# Substitutions in a nanobody against cytochrome c

The target was cytochrome c from Gammaproteobacteria.

Target sequence: MNKILTLVLTLFGTVLAPTTAWSKDDPAAGAQLYTVHCTACHGANRAGIPPTFPALTDVAKRLQPAQIKEKISKGGGLMPPFSQLSAQEIDNLASYLAK

Starting nanobody, numbered sequentially along the chain: QVQLVESGGGLVQAGGSLRLSCAASGRTDSIINMGWFRQAPGKEREFVAVVRASTGKTDYAHSVKGRFTISRDNAKNTVYLQMNSLKPEDTAVYYCAVVTLRSDGGRSLYWGQGTQVTVSS

Predicted structure:
Amino acid sequence: MNKILTLVLTLFGTVLAPTTAWSKDDPAAGAQLYTVHCTACHGANRAGIPPTFPALTDVAKRLQPAQIKEKISKGGGLMPPFSQLSAQEIDNLASYLAK
Amino acid sequence: QVQLVESGGGLVQAGGSLRLSCAASGRTDSIINMGWFRQAPGKEREFVAVVRASTGKTDYAHSVKGRFTISRDNAKNTVYLQMNSLKPEDTAVYYCAVVTLRSDGGRSLYWGQGTQVTVSS
């Protein structure tokens, strides 16, 4: 009467799809997130409205990657925190902004 | 070159609702974004909501999402903020903001004078 239990245990012992692509930064996904969350203030061309909304065209020259990610996650001043974004989504945004 | 007048602020009990209005006048044909910011006493001005003039797409600060709705009158240069389920932490001066596209390709930001919203507990 326990034949069903034996069949389930053999199916999941070997399924590893180690796709490192999901842990990899994805600047194209970052560009989509930028369009949704950032363009209203920073513009599609990343030029901002200085000094109030700073340009992001040279942000990787001004801030280290960790600082960019912290600014996105915690916000500051007029910029809201983006606490709803996952760590991978923030990594993807930062990868896009580095270009 | 763009003048903004906010209205609709006032005193309301927690859990209540208010609707803010912002009328833009002057050189309004170049407006590309309209939105709301707020400033509580002793704090920096913070983003609340924006609507894009060309697409109607909106975005919100996380703290107000699901409670506040920004909308725009298509025939007029007027933006509204419907504020529902108000909390004492929503107490602030609310500022209308407008972004315009200049002929040189740059953008300009204009602010209204603000309208007070007070949410009592």

All structures and effects described here are computed predictions, unverified by experiment.

## Round 1: p.Asp29Ser

The CDR1 substitution p.Asp29Ser was predicted to be neutral, so the starting nanobody remained the current lead. Neither aspartate nor serine made a consistent contact with the target, which probably explains why removing the negative charge mattered so little.

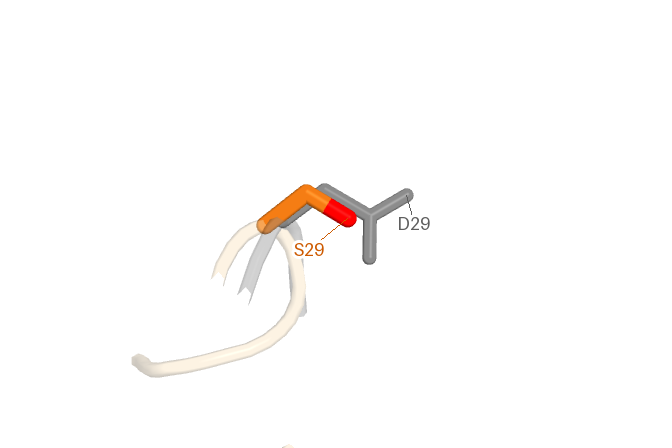
The p.Asp29Ser site, with the old side chain gray and the new one orange; target residues, blue in close-ups, are too distant to appear here. Only one of the repeated predictions is pictured each time, with dashes for its possible hydrogen bonds; some don't hold up in repeat predictions, and the text doesn't count them.

## Round 2: p.Arg107Asp

In CDR3, p.Arg107Asp was expected to hurt and was dropped. The arginine had rested against Gly43 and Ile49 in a loop region of the target, whereas the variant could not be placed reliably. Arginine has a long hydrocarbon stem, and short, charged aspartate was probably a poor replacement for it beside isoleucine.

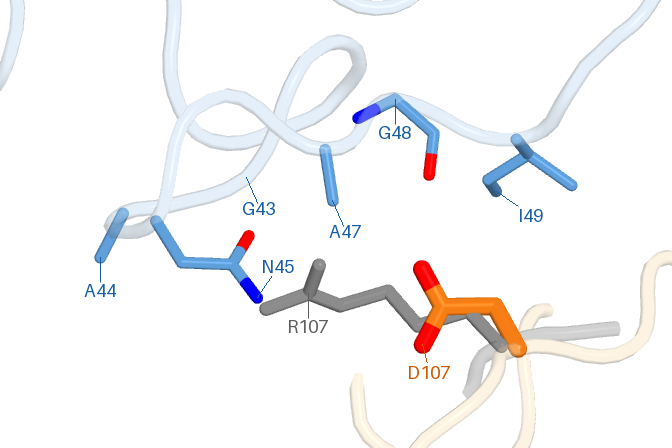
The p.Arg107Asp variant overlaid on the lead's pose, near target Gly43, Gly48 and Ile49.

## Round 3: p.Arg107Pro

With p.Arg107Pro, the nanobody was predicted to bind more weakly than the current lead. Its position on the target became uncertain, leaving no new contacts to interpret. Proline may have lacked the reach to cover target Gly43 and Ile49, or its ring may have constrained the CDR3 backbone unfavorably.

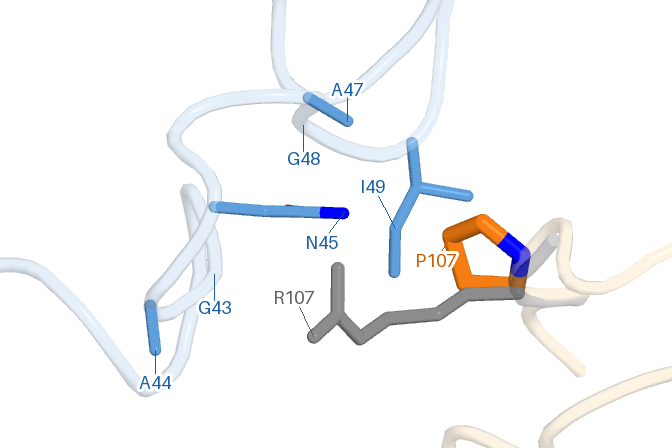
The p.Arg107Pro variant superimposed on the lead's pose, beside target Gly43, Asn45 and Ile49.

## Round 4: p.Asp59Tyr/p.Val99Leu

The pair p.Asp59Tyr/p.Val99Leu was predicted to diminish binding and was not kept. In the current lead, Asp59 of CDR2 only grazed the target's helical Val36 and His37, while Val99 of CDR3 lay against target Ile49. Both replacements were larger, so crowding was possible, but the variant had no dependable binding geometry and neither substitution was tested alone.

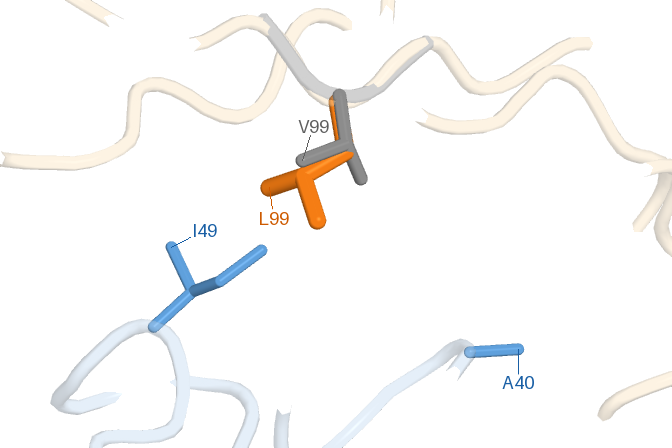
The p.Val99Leu substitution overlaid on the lead's pose, with target Ala40 and Ile49.

## Round 5: p.Arg52Trp

In CDR2, p.Arg52Trp was predicted to be deleterious, and the current lead stood. The arginine had hydrogen bonded to target Thr39 and leaned on Ala40; where the tryptophan would sit was unclear. A rigid indole with a single hydrogen bond donor probably could not mimic arginine's flexible reach and polar tip.

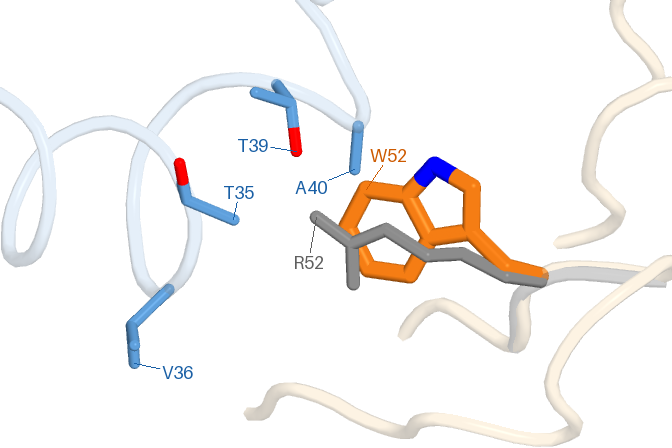
The p.Arg52Trp variant laid over the lead's pose, near target Thr35, Val36, Thr39 and Ala40.

## Round 6: p.Leu109Ile

The CDR3 substitution p.Leu109Ile was expected to hurt, so leucine stayed. It had nestled against a largely nonpolar target patch formed by Ile49, Thr52 and Phe53, while the isoleucine variant gave no trustworthy arrangement. These side chains share size and hydrophobic character but branch at different carbons, suggesting that the patch was sensitive to shape.

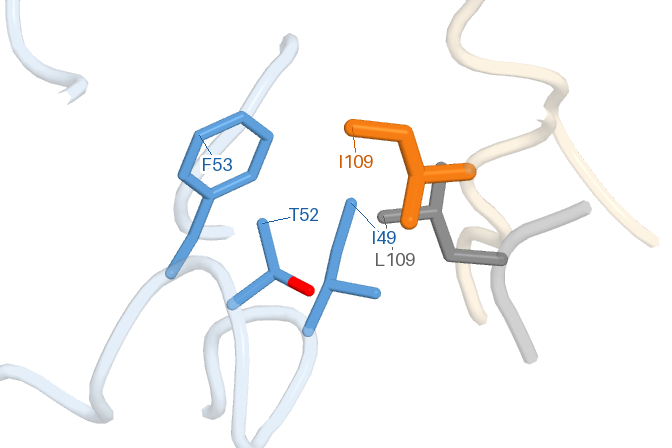
The p.Leu109Ile substitution beside target Ile49, Thr52 and Phe53.

## Round 7: p.Asn33Gly/p.Asp59Gly

Together, p.Asn33Gly/p.Asp59Gly were predicted to be damaging and were set aside. The nanobody's Asn33, in CDR1, had hydrogen bonded to the backbone of target Ala40, and its Asp59 had skimmed target Val36 and His37. Glycine offers no side chain for such contacts and also loosens the backbone. Either effect could have contributed, although the variant's placement was uncertain and the two substitutions could not be separated.

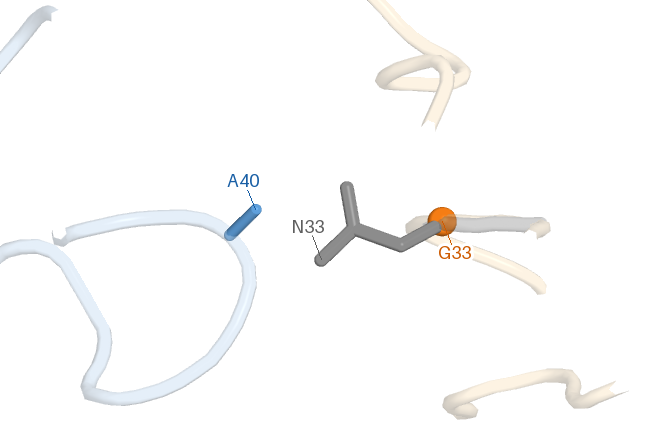
The p.Asn33Gly substitution overlaid on the lead's pose, next to target Ala40.

## Round 8: p.Leu109Asn

The p.Leu109Asn variant was predicted to bind far more weakly and was discarded. No reliable complex emerged to replace the one in which leucine met target Ile49, Thr52 and Phe53. Asparagine is roughly leucine's size, but its amide is costly to bury without hydrogen bond partners. Taken with round 6, this suggested a need for both nonpolar character and a suitable shape.

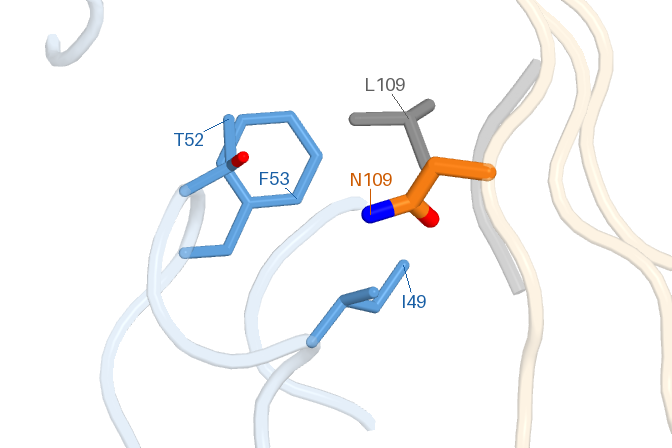
The p.Leu109Asn variant superimposed on the lead's pose, with target Ile49, Thr52 and Phe53.

## Round 9: p.Val50Tyr/p.Ser108Leu

Combining p.Val50Tyr/p.Ser108Leu was predicted to diminish binding, leaving the current lead unchanged. Val50 in CDR2 had touched target Ala40, and Ser108 in CDR3 had only brushed target Ile49. The added bulk may have been hard to accommodate at either site, but without a well-defined complex the cause remained open.

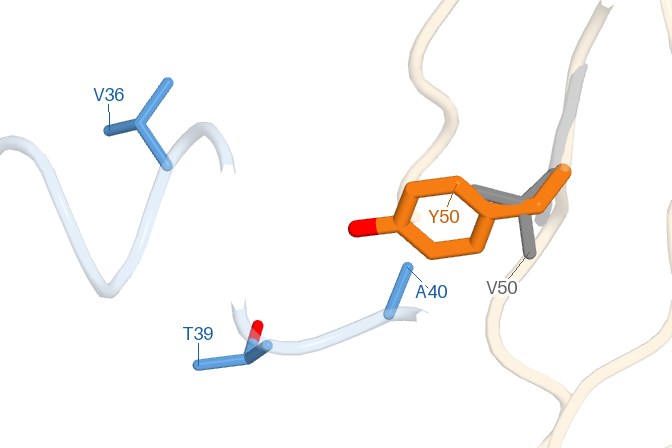
The p.Val50Tyr substitution near target Val36, Thr39 and Ala40.

## Round 10: p.Arg52Asn

Weaker binding was predicted for p.Arg52Asn, and arginine was retained. The model could not settle on a placement for this variant. Asparagine can form hydrogen bonds, but it may have been too short to reproduce arginine's contacts with target Thr39 and Ala40. Like the tryptophan result, this pointed to a need for length, flexibility and polarity together.

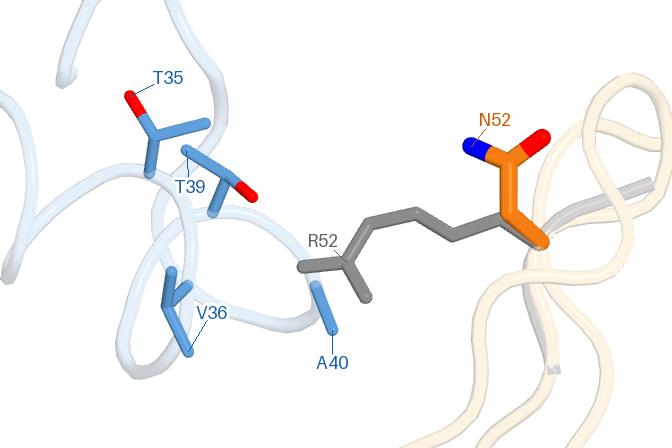
The p.Arg52Asn variant overlaid on the lead's pose, beside target Thr35, Val36, Thr39 and Ala40.

## Round 11: p.Arg107His/p.Leu109Asn

The CDR3 pair p.Arg107His/p.Leu109Asn was predicted to be deleterious and was not adopted. Both original side chains had contacted target Ile49, with arginine also reaching Gly43 and leucine reaching Thr52 and Phe53. The new contacts could not be assigned. Asparagine alone had carried a large predicted penalty and could account for this loss, so histidine's own effect stayed unclear.

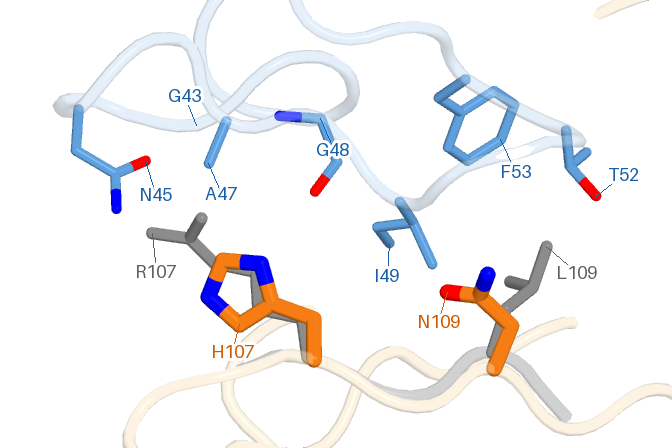
The p.Arg107His/p.Leu109Asn variant laid over the lead's pose, with target Gly43, Ile49, Thr52 and Phe53.

## Round 12: p.Arg52Asn/p.Arg107Pro

Pairing p.Arg52Asn/p.Arg107Pro was expected to hurt, and the starting nanobody remained the current lead. One arginine had engaged target Thr39 and Ala40, the other Gly43 and Ile49, and without them the binding orientation was uncertain. Each substitution had been unfavorable alone, and combining them brought no rescue.

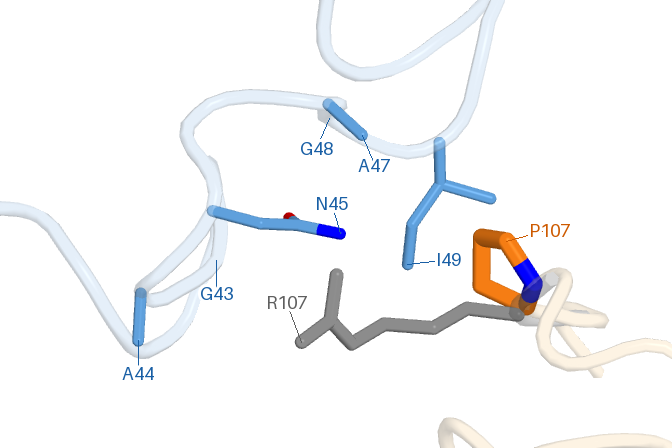
The p.Arg107Pro substitution from this pair, overlaid on the lead's pose near target Gly43, Gly48 and Ile49.

## Round 13: p.Arg107Met

The substitution p.Arg107Met was predicted to boost binding, and this variant became the current lead. Where arginine had lain against target Gly43 and Ile49, methionine met Gly48 and Ile49. It preserved a long, flexible side chain while shedding the charge. This suggested that the surface favored nonpolar reach, which aspartate lacked and proline's compact ring probably could not supply.

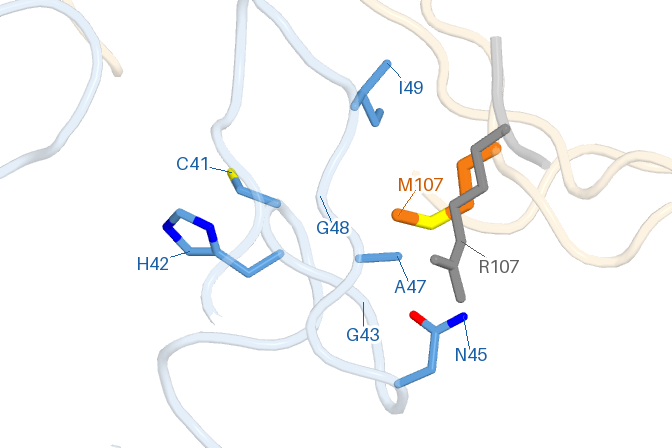
The p.Arg107Met substitution among target Cys41, His42, Gly43, Gly48 and Ile49.

## Round 14: p.Asn33Leu

Added to the Met107 lead, p.Asn33Leu was predicted to be damaging and was dropped. The asparagine had both rested against target Ala40 and hydrogen bonded to its backbone. Leucine is similar in size, but its side chain cannot make that bond. This was a plausible cause, though the variant could not be positioned with confidence.

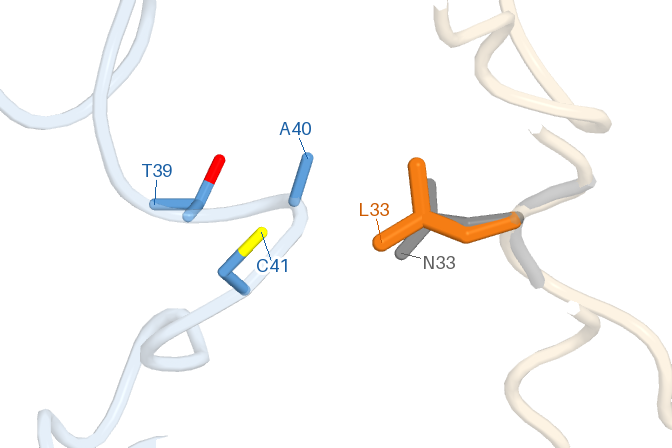
The p.Asn33Leu variant superimposed on the lead's pose, beside target Thr39, Ala40 and Cys41.

## Round 15: p.Asn33Thr/p.Ser108Thr

The pair p.Asn33Thr/p.Ser108Thr was predicted to be advantageous, and both joined Met107 in the current lead. The nanobody's Thr33 stayed against target Ala40 and kept the hydrogen bond to its backbone. Thr108, like the serine before it, made only glancing contact with target Ile49.

The contacts changed elsewhere. Framework Phe47 gained a backbone-to-backbone hydrogen bond with target Gly77 and a contact with Leu78, while the nanobody's Arg52 exchanged a hydrogen bond to the backbone of target Thr35 for one to that of His37. Nanobody Glu44 lost touch with target Gly77, as did nanobody Val50 with target Ala40. The binder may have settled into a somewhat different fit, but neither threonine could be credited individually.

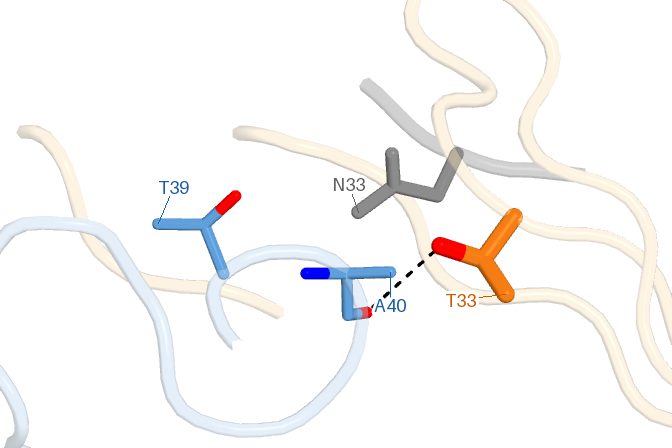
The p.Asn33Thr substitution next to target Thr39 and Ala40.

## Round 16: p.Met107Leu

With p.Met107Leu, the nanobody was predicted to bind more tightly, and the substitution was kept. In the preceding lead, methionine had contacted target His42, Gly43, Gly48 and Ile49. Leucine sat against Cys41, Gly43 and Ile49, and the nanobody's Arg52 gained a packing contact with target His37. Leucine is also nonpolar but is branched and has fewer rotatable bonds, so it may have fitted this loop surface while giving up less freedom.

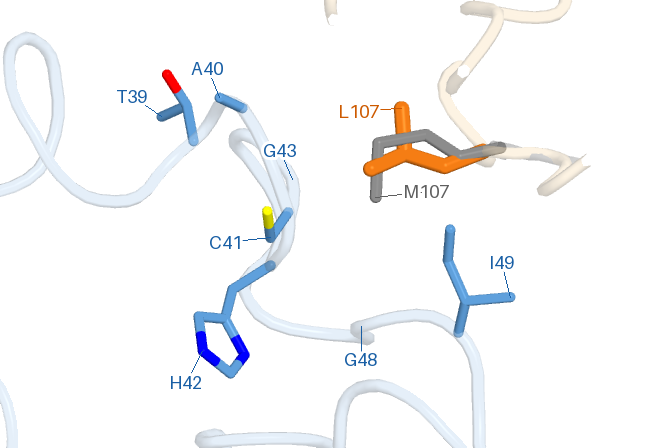
The p.Met107Leu substitution among target Cys41, His42, Gly43, Gly48 and Ile49.

## The final design: p.Asn33Thr/p.Arg107Leu/p.Ser108Thr

The best design overall carried p.Asn33Thr/p.Arg107Leu/p.Ser108Thr. It was predicted to bind far more tightly than the starting nanobody, and its interface was modelled with confidence.

Final sequence: QVQLVESGGGLVQAGGSLRLSCAASGRTDSIITMGWFRQAPGKEREFVAVVRASTGKTDYAHSVKGRFTISRDNAKNTVYLQMNSLKPEDTAVYYCAVVTLRSDGGLTLYWGQGTQVTVSS

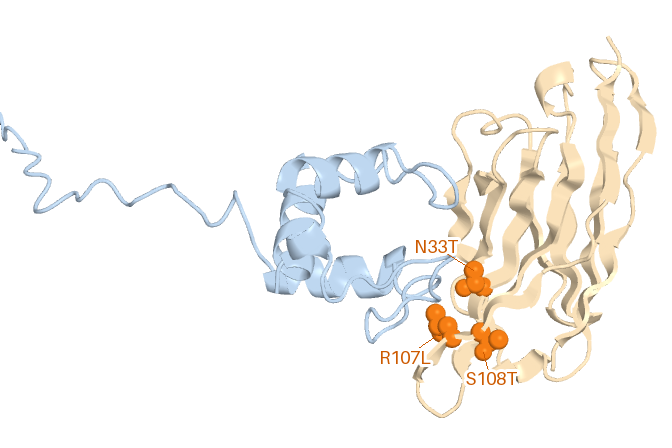
The whole final complex, with the target pale blue, the nanobody pale orange and the side chains that differ from the start as orange spheres.

## What this target wants from a binder

The predictions favored nonpolar CDR3 side chains around target Ile49, supplied by Val99, Leu107 and Leu109. At binder position 107, leucine was preferred to methionine, and methionine to arginine. Position 109, which also met target Thr52 and Phe53, favored leucine even over isoleucine.

Around target Ala40, they favored hydrogen bonding to the backbone. That meant a small polar side chain at binder position 33, threonine in the final design, and arginine at 52, which ultimately reached the backbone of target Val36 and His37 alongside a contact from binder Lys57. Framework Phe37, Arg45 and Phe47 covered target Leu78, while binder Phe47, Asp59 and His62 met the target's Pro80 and Pro81 stretch. The framework positions were never varied, so their preferences remained untested.

The predictions argued against aspartate or proline at 107, leucine at 33, tryptophan or asparagine at 52, and especially asparagine at 109. Larger residues at 50 and 108 (tyrosine and leucine) or at 59 and 99, and glycines at 33 and 59, were also disfavored, though these were tested only as pairs.